# Single changes in a nanobody designed against an acyl carrier-related protein

The target is a peptide maturation system acyl carrier-related protein from Lachnospiraceae.

Target sequence: MEKEAIEKWIEEYIENTIHITVDKKISLLDPRNGMLPRDLLQLYFAVESYFGIKFEERNVIDERFDYLCNMVDAIQEKLKKIRTEINTYE

Starting nanobody, numbered sequentially along the chain: QVQLVEYGGGSVQAGGYLRLSCVASGSIYRIVVMGWYRQAPGKERELVASIDRFGETDYADSVKGRFTISRDNAKNTVYLQMNSLKPEDTAVYYCAARVGGPYYRNYWGQGTQVTVSS

Co-folded model of the target and the binder:
Amino acid sequence: MEKEAIEKWIEEYIENTIHITVDKKISLLDPRNGMLPRDLLQLYFAVESYFGIKFEERNVIDERFDYLCNMVDAIQEKLKKIRTEINTYE
Amino acid sequence: QVQLVEYGGGSVQAGGYLRLSCVASGSIYRIVVMGWYRQAPGKERELVASIDRFGETDYADSVKGRFTISRDNAKNTVYLQMNSLKPEDTAVYYCAARVGGPYYRNYWGQGTQVTVSS
Repeated sequence: MEKEAIEKWIEEYIENTIHITVDKKISLLDPRNGMLPRDLLQLYFAVESYFGIKFEERNVIDERFDYLCNMVDAIQEKLKKIRTEINTYE
Repeated sequence: QVQLVEYGGGSVQAGGYLRLSCVASGSIYRIVVMGWYRQAPGKERELVASIDRFGETDYADSVKGRFTISRDNAKNTVYLQMNSLKPEDTAVYYCAARVGGPYYRNYWGQGTQVTVSS
């Protein structure tokens, strides 16, 4: 899935469900975006559900879900991984 | 529960073609990837081609340009068009389906033999 399509889905989810307009030039964790920690958790689980992927809790921090572009990159990488792996140890 | 049935295997001469199909049934709503793997005698099972529910594909380097994976969502069927077949493509081909998280699970078909003779 193209990064632009992933990004658009996330932006629409945040706008339509969390009711925040995203400035993608600042961190999702920045108070100026208006997202609370529970909103970020809601987004995280919505991403997993929609894309059919699973992030490990520790890997969320290591994958730097601080910016939208980093989240998009991580999603694209996970989708590639599930297309190519023969085994899952999840 | 997912059941996979492969069709279309057989014997062909080098340079020939075959088309495999795989029909999925059961609890198919959670399938995130379908694809084809192959195993030749004495070798590990390897990815041949995969397609996800967003239409993205991956191919083994050895088949790029010769094999094409496609999907018919209305029939829950995945196809592998195999062109320019080589004796090295001889293997048992398995359809596979991967169910998404929280725990990924693979389901496999029974396998279909593809034999390419010189």

All structures are computer models, and every effect on binding is predicted from them rather than measured.

## 1. Asp52 to Glu

The binder's Asp52, in CDR2, packs against target Arg83 and forms a salt bridge with it. The Glu variant is likely to bind far less avidly than the baseline, here the starting design. No reliable pose emerges. Since the charge is preserved, the pairing probably depends on aspartate's shorter reach.

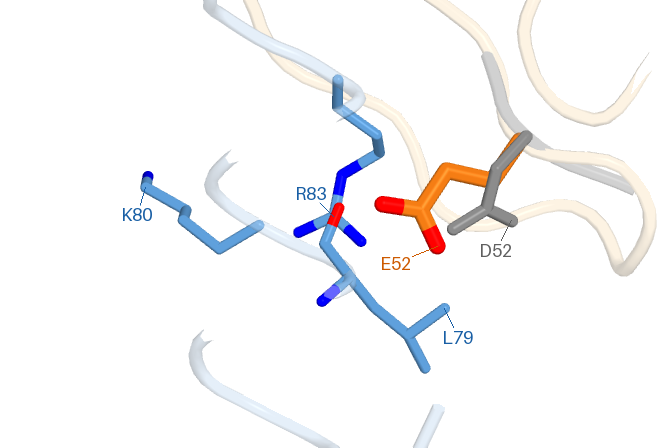
Asp52 to Glu overlaid on the baseline pose, with the old side chain gray, the new one orange and target Leu79, Lys80 and Arg83 blue. These views use one predicted model apiece and draw its polar contacts as dashes; only those that persist from model to model count as bonds in the text.

## 2. Val33 to Asp

Val33, in CDR1, rests against target Ile82 and Arg83. Carrying Asp here, the modelled complex appears far less stable than the baseline and has no dependable pose. Burying a carboxylate against isoleucine probably costs more than the nearby arginine can repay.

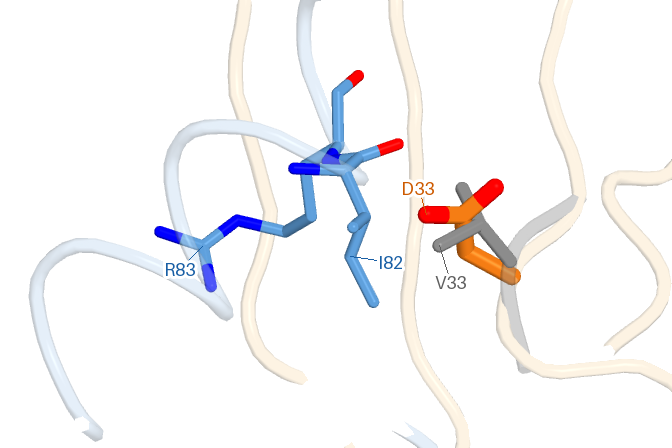
Val33 to Asp overlaid on the baseline pose, beside target Ile82 and Arg83.

## 3. Tyr104 to Phe

Tyr104, in CDR3, contacts target Ile53, Lys54 and Ile82 and hydrogen-bonds to the Lys54 backbone. With Phe in its place, predicted binding stays about level, and the baseline is kept. The ring lies against target Gly52, Ile53, Lys54 and Tyr89. The Lys54 bond disappears, as does one from binder Glu56 to the target's Met1 backbone, suggesting that neither is essential.

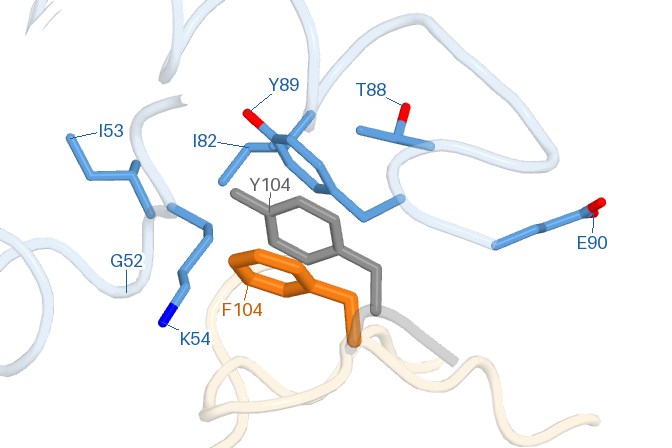
Tyr104 to Phe, with target residues including Gly52, Ile53, Lys54, Ile82 and Tyr89.

## 4. Phe54 to Tyr

Phe54, in CDR2, sits against target Met1, Tyr50 and Phe51. The Tyr variant is expected to bind much less avidly than the baseline. Its placement is uncertain, but this largely nonpolar patch may offer neither room nor a partner for the added hydroxyl.

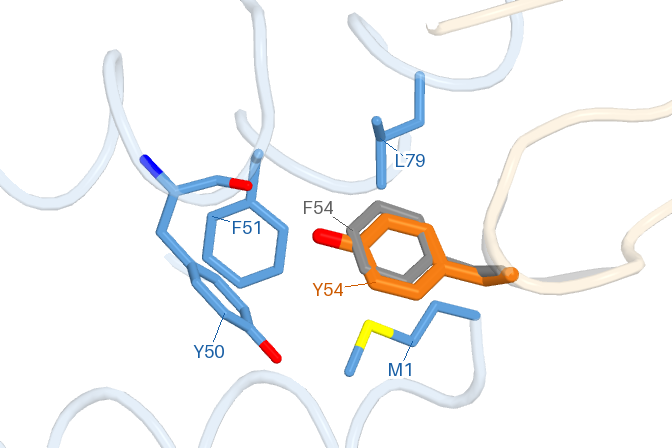
Phe54 to Tyr overlaid on the baseline pose, beside target Met1, Tyr50, Phe51 and Leu79.

## 5. Ser50 to Gly

The binder's Ser50, in CDR2, touches target Arg83 and hydrogen-bonds to its backbone. Carrying Gly, the complex appears much less stable than the baseline in the prediction, with no convincing pose. Serine's small polar side chain probably helps fix Arg83 in place, which glycine cannot do.

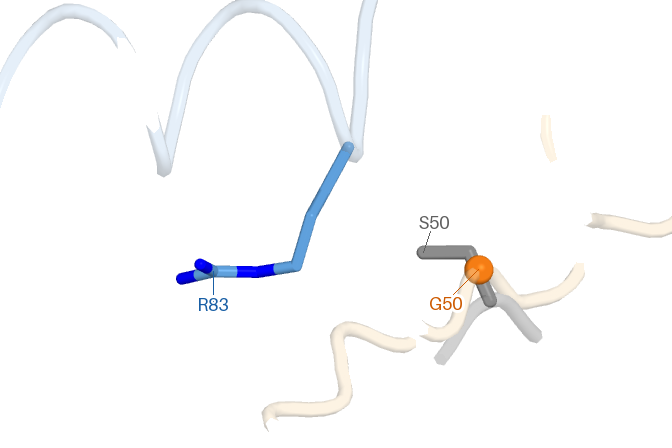
Ser50 to Gly, beside target Arg83.

## 6. Arg53 to Gln

Arg53, in CDR2, hydrogen-bonds to the backbone of target Tyr50. With Gln there, predicted binding goes up, and this variant becomes the baseline.

Gln53 bonds to the backbone of target Phe51, while binder Arg30 gains bonds to the backbone of target Ser49 and Tyr50. Binder Tyr104 trades its earlier contacts for target Gly52. The shorter, neutral side chain may let Arg30 reach this helix end, where backbone carbonyls are typically exposed.

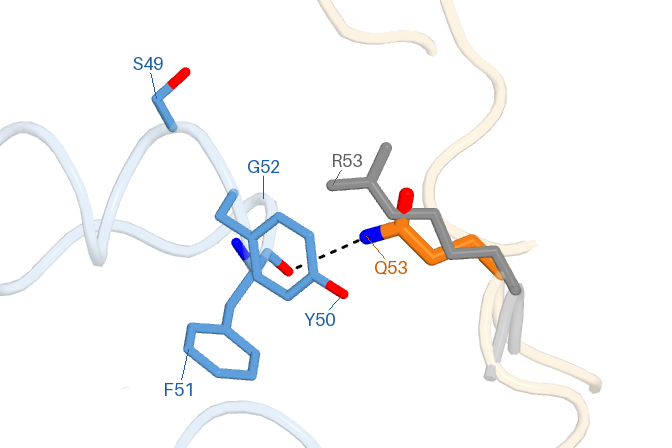
Arg53 to Gln, beside target Ser49, Tyr50, Phe51 and Gly52.

## 7. Arg98 to Gly

In the new baseline, Arg98 of CDR3 packs against target Tyr89, bonds to its backbone and forms a salt bridge with Glu90. The Gly variant is likely to bind far less avidly. Gly98 only grazes target Ile86, and binder Asp58 loses its packing against target Lys80 and Arg83 and its salt bridge to Arg83. Removing the long side chain seems to loosen the interface well beyond CDR3.

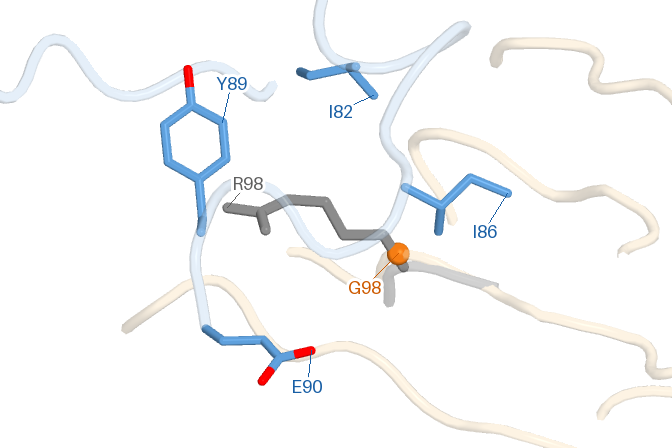
Arg98 to Gly, with target Ile82, Ile86, Tyr89 and Glu90.

## 8. Asn106 to Gly

Asn106, in CDR3, touches target Asn87 and hydrogen-bonds to Glu90. Carrying Gly, the modelled complex appears more stable than the baseline, and the change is carried forward.

Gly106 hardly reaches Asn87, but binder Leu47 and Ala96 now pack against target Ile86, and binder Arg98 against Ile82. Extra room or flexibility probably lets the target's C-terminal segment settle closer, exchanging a peripheral polar bond for hydrophobic packing.

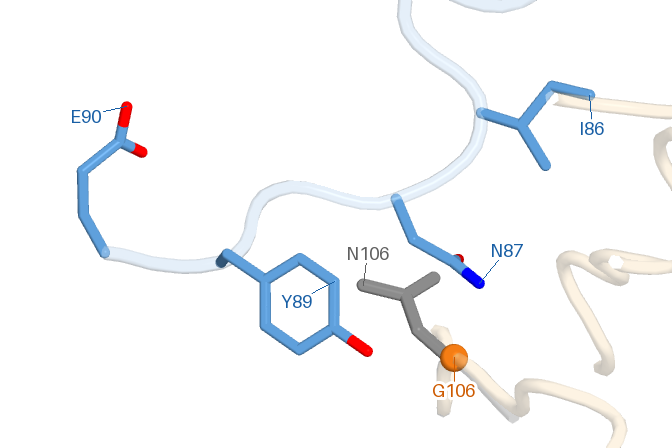
Asn106 to Gly, with target Ile86, Asn87, Tyr89 and Glu90.

## 9. Val33 to Glu

The binder's Val33 now lies against target Ile86. With Glu substituted, predicted binding falls sharply, and no trustworthy pose is found. As with Asp, a charged group seems poorly suited to a site beside the target's isoleucines, even on a longer side chain.

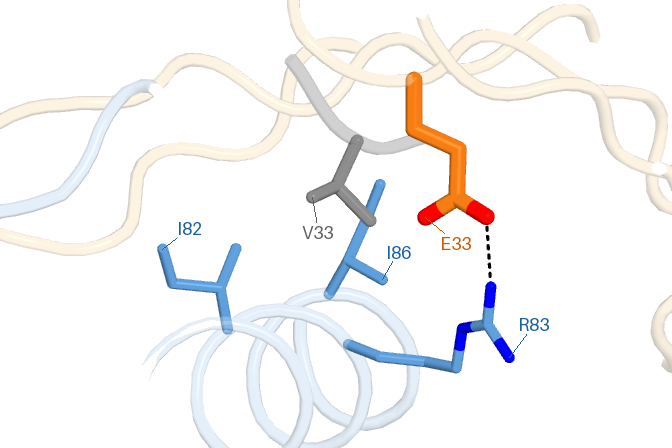
Val33 to Glu, with target Ile82, Arg83 and Ile86.

## 10. Pro102 to Gln

Pro102, in CDR3, has no consistent contact with the target. The Gln variant is likely to bind about as well as the baseline, which is retained. Gln102 only brushes target Lys54, and binder Leu47 loses contact with target Ile86. The position probably lies too near the rim to contribute much.

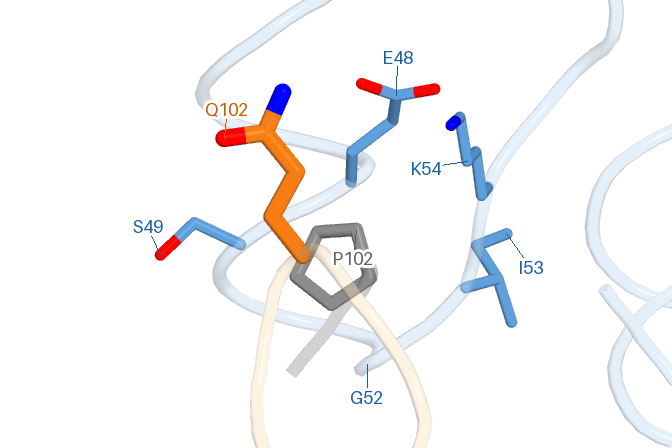
Pro102 to Gln, with target Glu48, Ser49, Gly52, Ile53 and Lys54.

## 11. Glu56 to Ser

Glu56, in CDR2, packs against target Met1 and Arg83. Carrying Ser, the predicted complex appears more stable, making this variant the baseline.

Ser56 keeps the Arg83 contact and hydrogen-bonds to the Met1 backbone. A short hydroxyl-bearing side chain may fit better beside the target's N-terminus. Relief of repulsion could also contribute, since Glu56 lies near target Glu2 in the starting design.

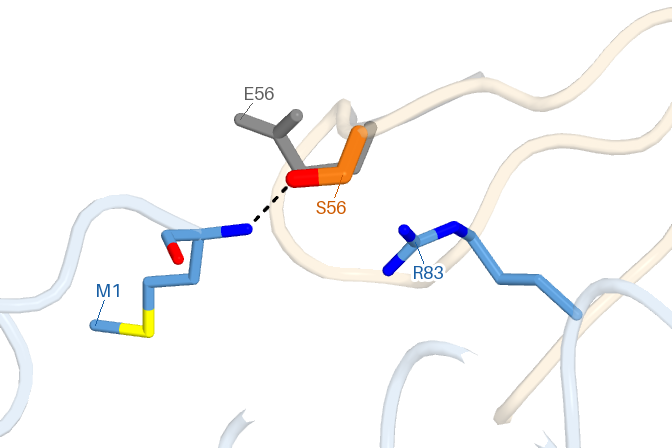
Glu56 to Ser, beside target Met1 and Arg83.

## 12. Ser50 to Arg

The binder's Ser50 bonds to the backbone of target Arg83 and now packs against both Arg83 and Ile86. With Arg there, expected binding drops steeply, and the pose becomes unreliable. Arginine probably crowds the site and brings positive charge close to Arg83. Together with the Gly result, this suggests a need for a small side chain that can hydrogen-bond.

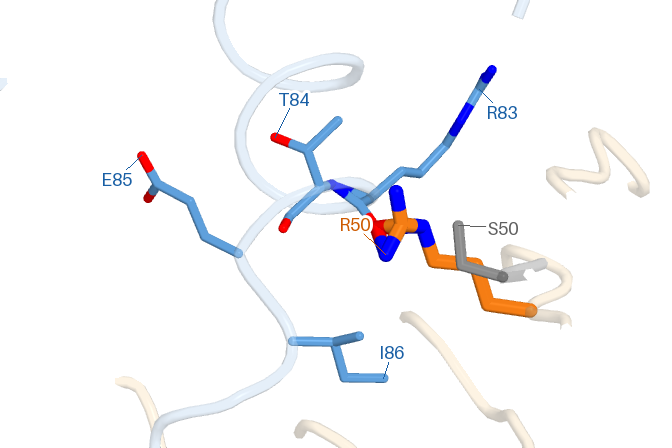
Ser50 to Arg, with target Arg83, Thr84, Glu85 and Ile86.

## 13. Gly106 to Thr

The binder's Gly106 makes only glancing contact with target Asn87. The Thr variant is likely to bind far less avidly than the baseline.

Thr106 packs against target Ile86 and bonds to its backbone. Binder Arg98 also gains packing on Ile86, and Tyr104 regains target Ile53 and the Lys54 backbone. However, binder Arg30 loses its bonds to target Ser49 and Tyr50, and binder Ser50 loses Ile86. A side chain here, whether Thr or Asn, may keep the target from seating as it does against glycine.

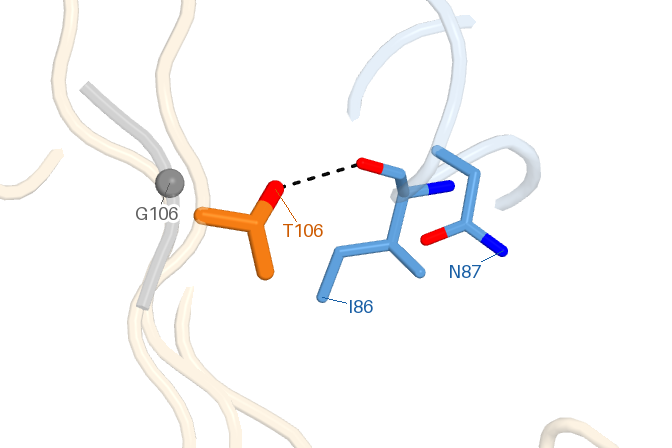
Gly106 to Thr, beside target Ile86 and Asn87.

## 14. Asp58 to Tyr

Asp58, in CDR2, forms salt bridges with target Lys80 and Arg83 and packs against Arg83 and Thr84. Carrying Tyr, the modelled complex appears less stable than the baseline.

Tyr58 preserves the packing but cannot form salt bridges, the likely cause of the decline. Elsewhere, binder Tyr37 gains a bond to the target's Asn87 backbone, while binder Val33 and Pro102 lose target Ile82 and Ser49, respectively.

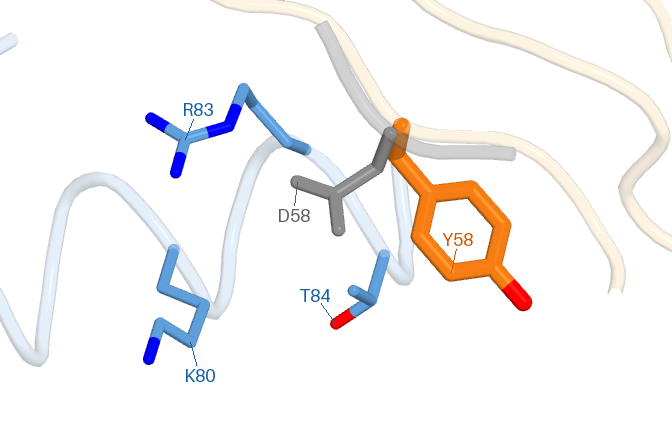
Asp58 to Tyr, beside target Lys80, Arg83 and Thr84.

## 15. Pro102 to Ala

In the current baseline, the binder's Pro102 rests against target Glu48 and Ser49. With Ala instead, predicted binding is essentially unchanged, and Pro stays. Ala102 merely skims target Lys54. As the Gln variant also suggests, neither proline's rigidity nor its contacts seem to matter much.

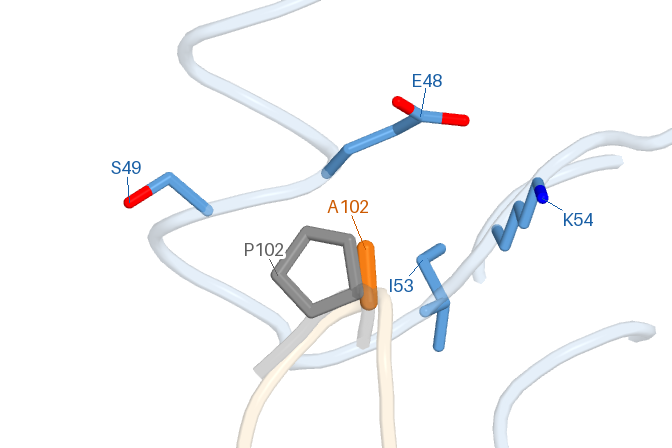
Pro102 to Ala, with target Glu48, Ser49, Ile53 and Lys54.

## 16. Thr57 to Ile

Thr57, in CDR2, has only marginal contact with target Arg83. The Ile variant is expected to bind about as well as the baseline, and it is not adopted. Ile57 is just as loosely engaged, so its added hydrophobic surface probably goes unused.

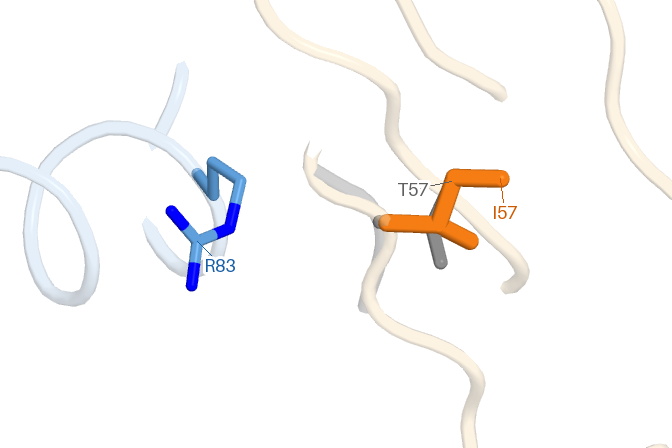
Thr57 to Ile, beside target Arg83.

## 17. Val33 to Trp

The binder's Val33 is by now nestled against target Ile82 and Ile86. Carrying Trp, the complex appears far less stable than the baseline in the model and lacks a credible pose. The large indole probably does not fit. Taken with Asp and Glu, this points to a site selective for both size and nonpolar character.

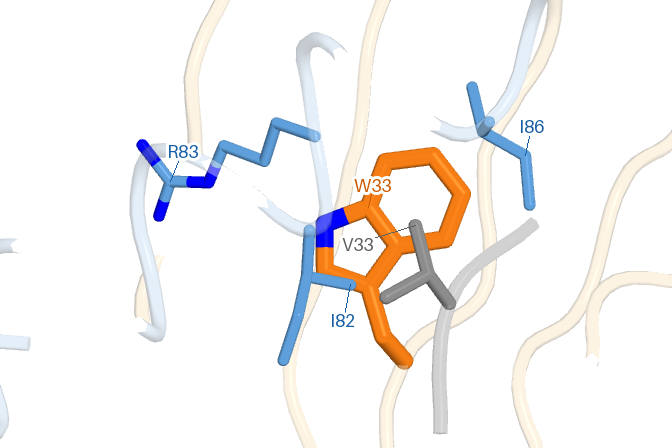
Val33 to Trp, with target Ile82, Arg83 and Ile86.

## What the predictions favor

The best design combines Arg53 to Gln, Asn106 to Gly and Glu56 to Ser. It is predicted to bind far better than the starting nanobody, with a confidently modelled interface.

Final sequence: QVQLVEYGGGSVQAGGYLRLSCVASGSIYRIVVMGWYRQAPGKERELVASIDQFGSTDYADSVKGRFTISRDNAKNTVYLQMNSLKPEDTAVYYCAARVGGPYYRGYWGQGTQVTVSS

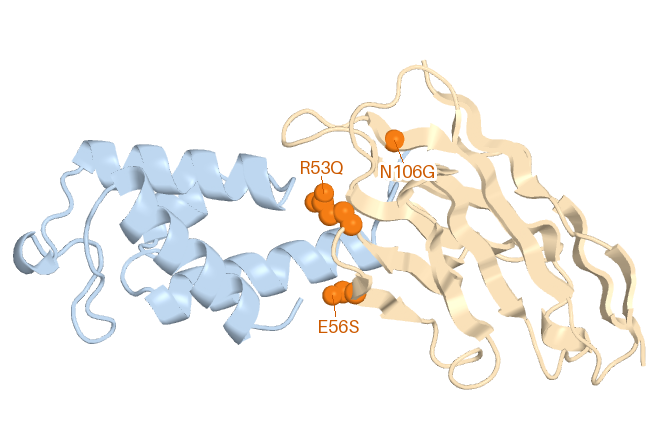
The final complex, with the target pale blue, the binder pale orange and side chains that differ from the start as orange spheres.

The predictions favor a binder built around target Arg83 and its neighbors. Binder Asp52 and Asp58 supply short acidic side chains for Arg83, with Asp58 also reaching Lys80. Ser50 and Ser56 provide small polar groups for the backbone of target Arg83 and Met1, respectively.

The hydrophobic sites appear to need a close fit: compact Val33 against target Ile82 and Ile86, and Phe54 against target Met1, Tyr50, Phe51 and Leu79. Binder Tyr37, Leu47 and Ala96 also surround Ile86, and glycine at binder position 106 seems to leave room for this arrangement. Long Arg98 packs against target Ile82 and bonds to the Glu85 and Ile86 backbone, while binder Arg30 and Gln53 engage the target backbone from Ser49 to Phe51.

Binder positions 57, 102 and 104 tolerate the substitutions tried, without predicted gain. The models argue against acidic or bulky residues at binder position 33, Gly or Arg at 50, a longer acid at 52, an added hydroxyl at 54, loss of the charge at 58, removal of the side chain at 98, and Asn or Thr at 106.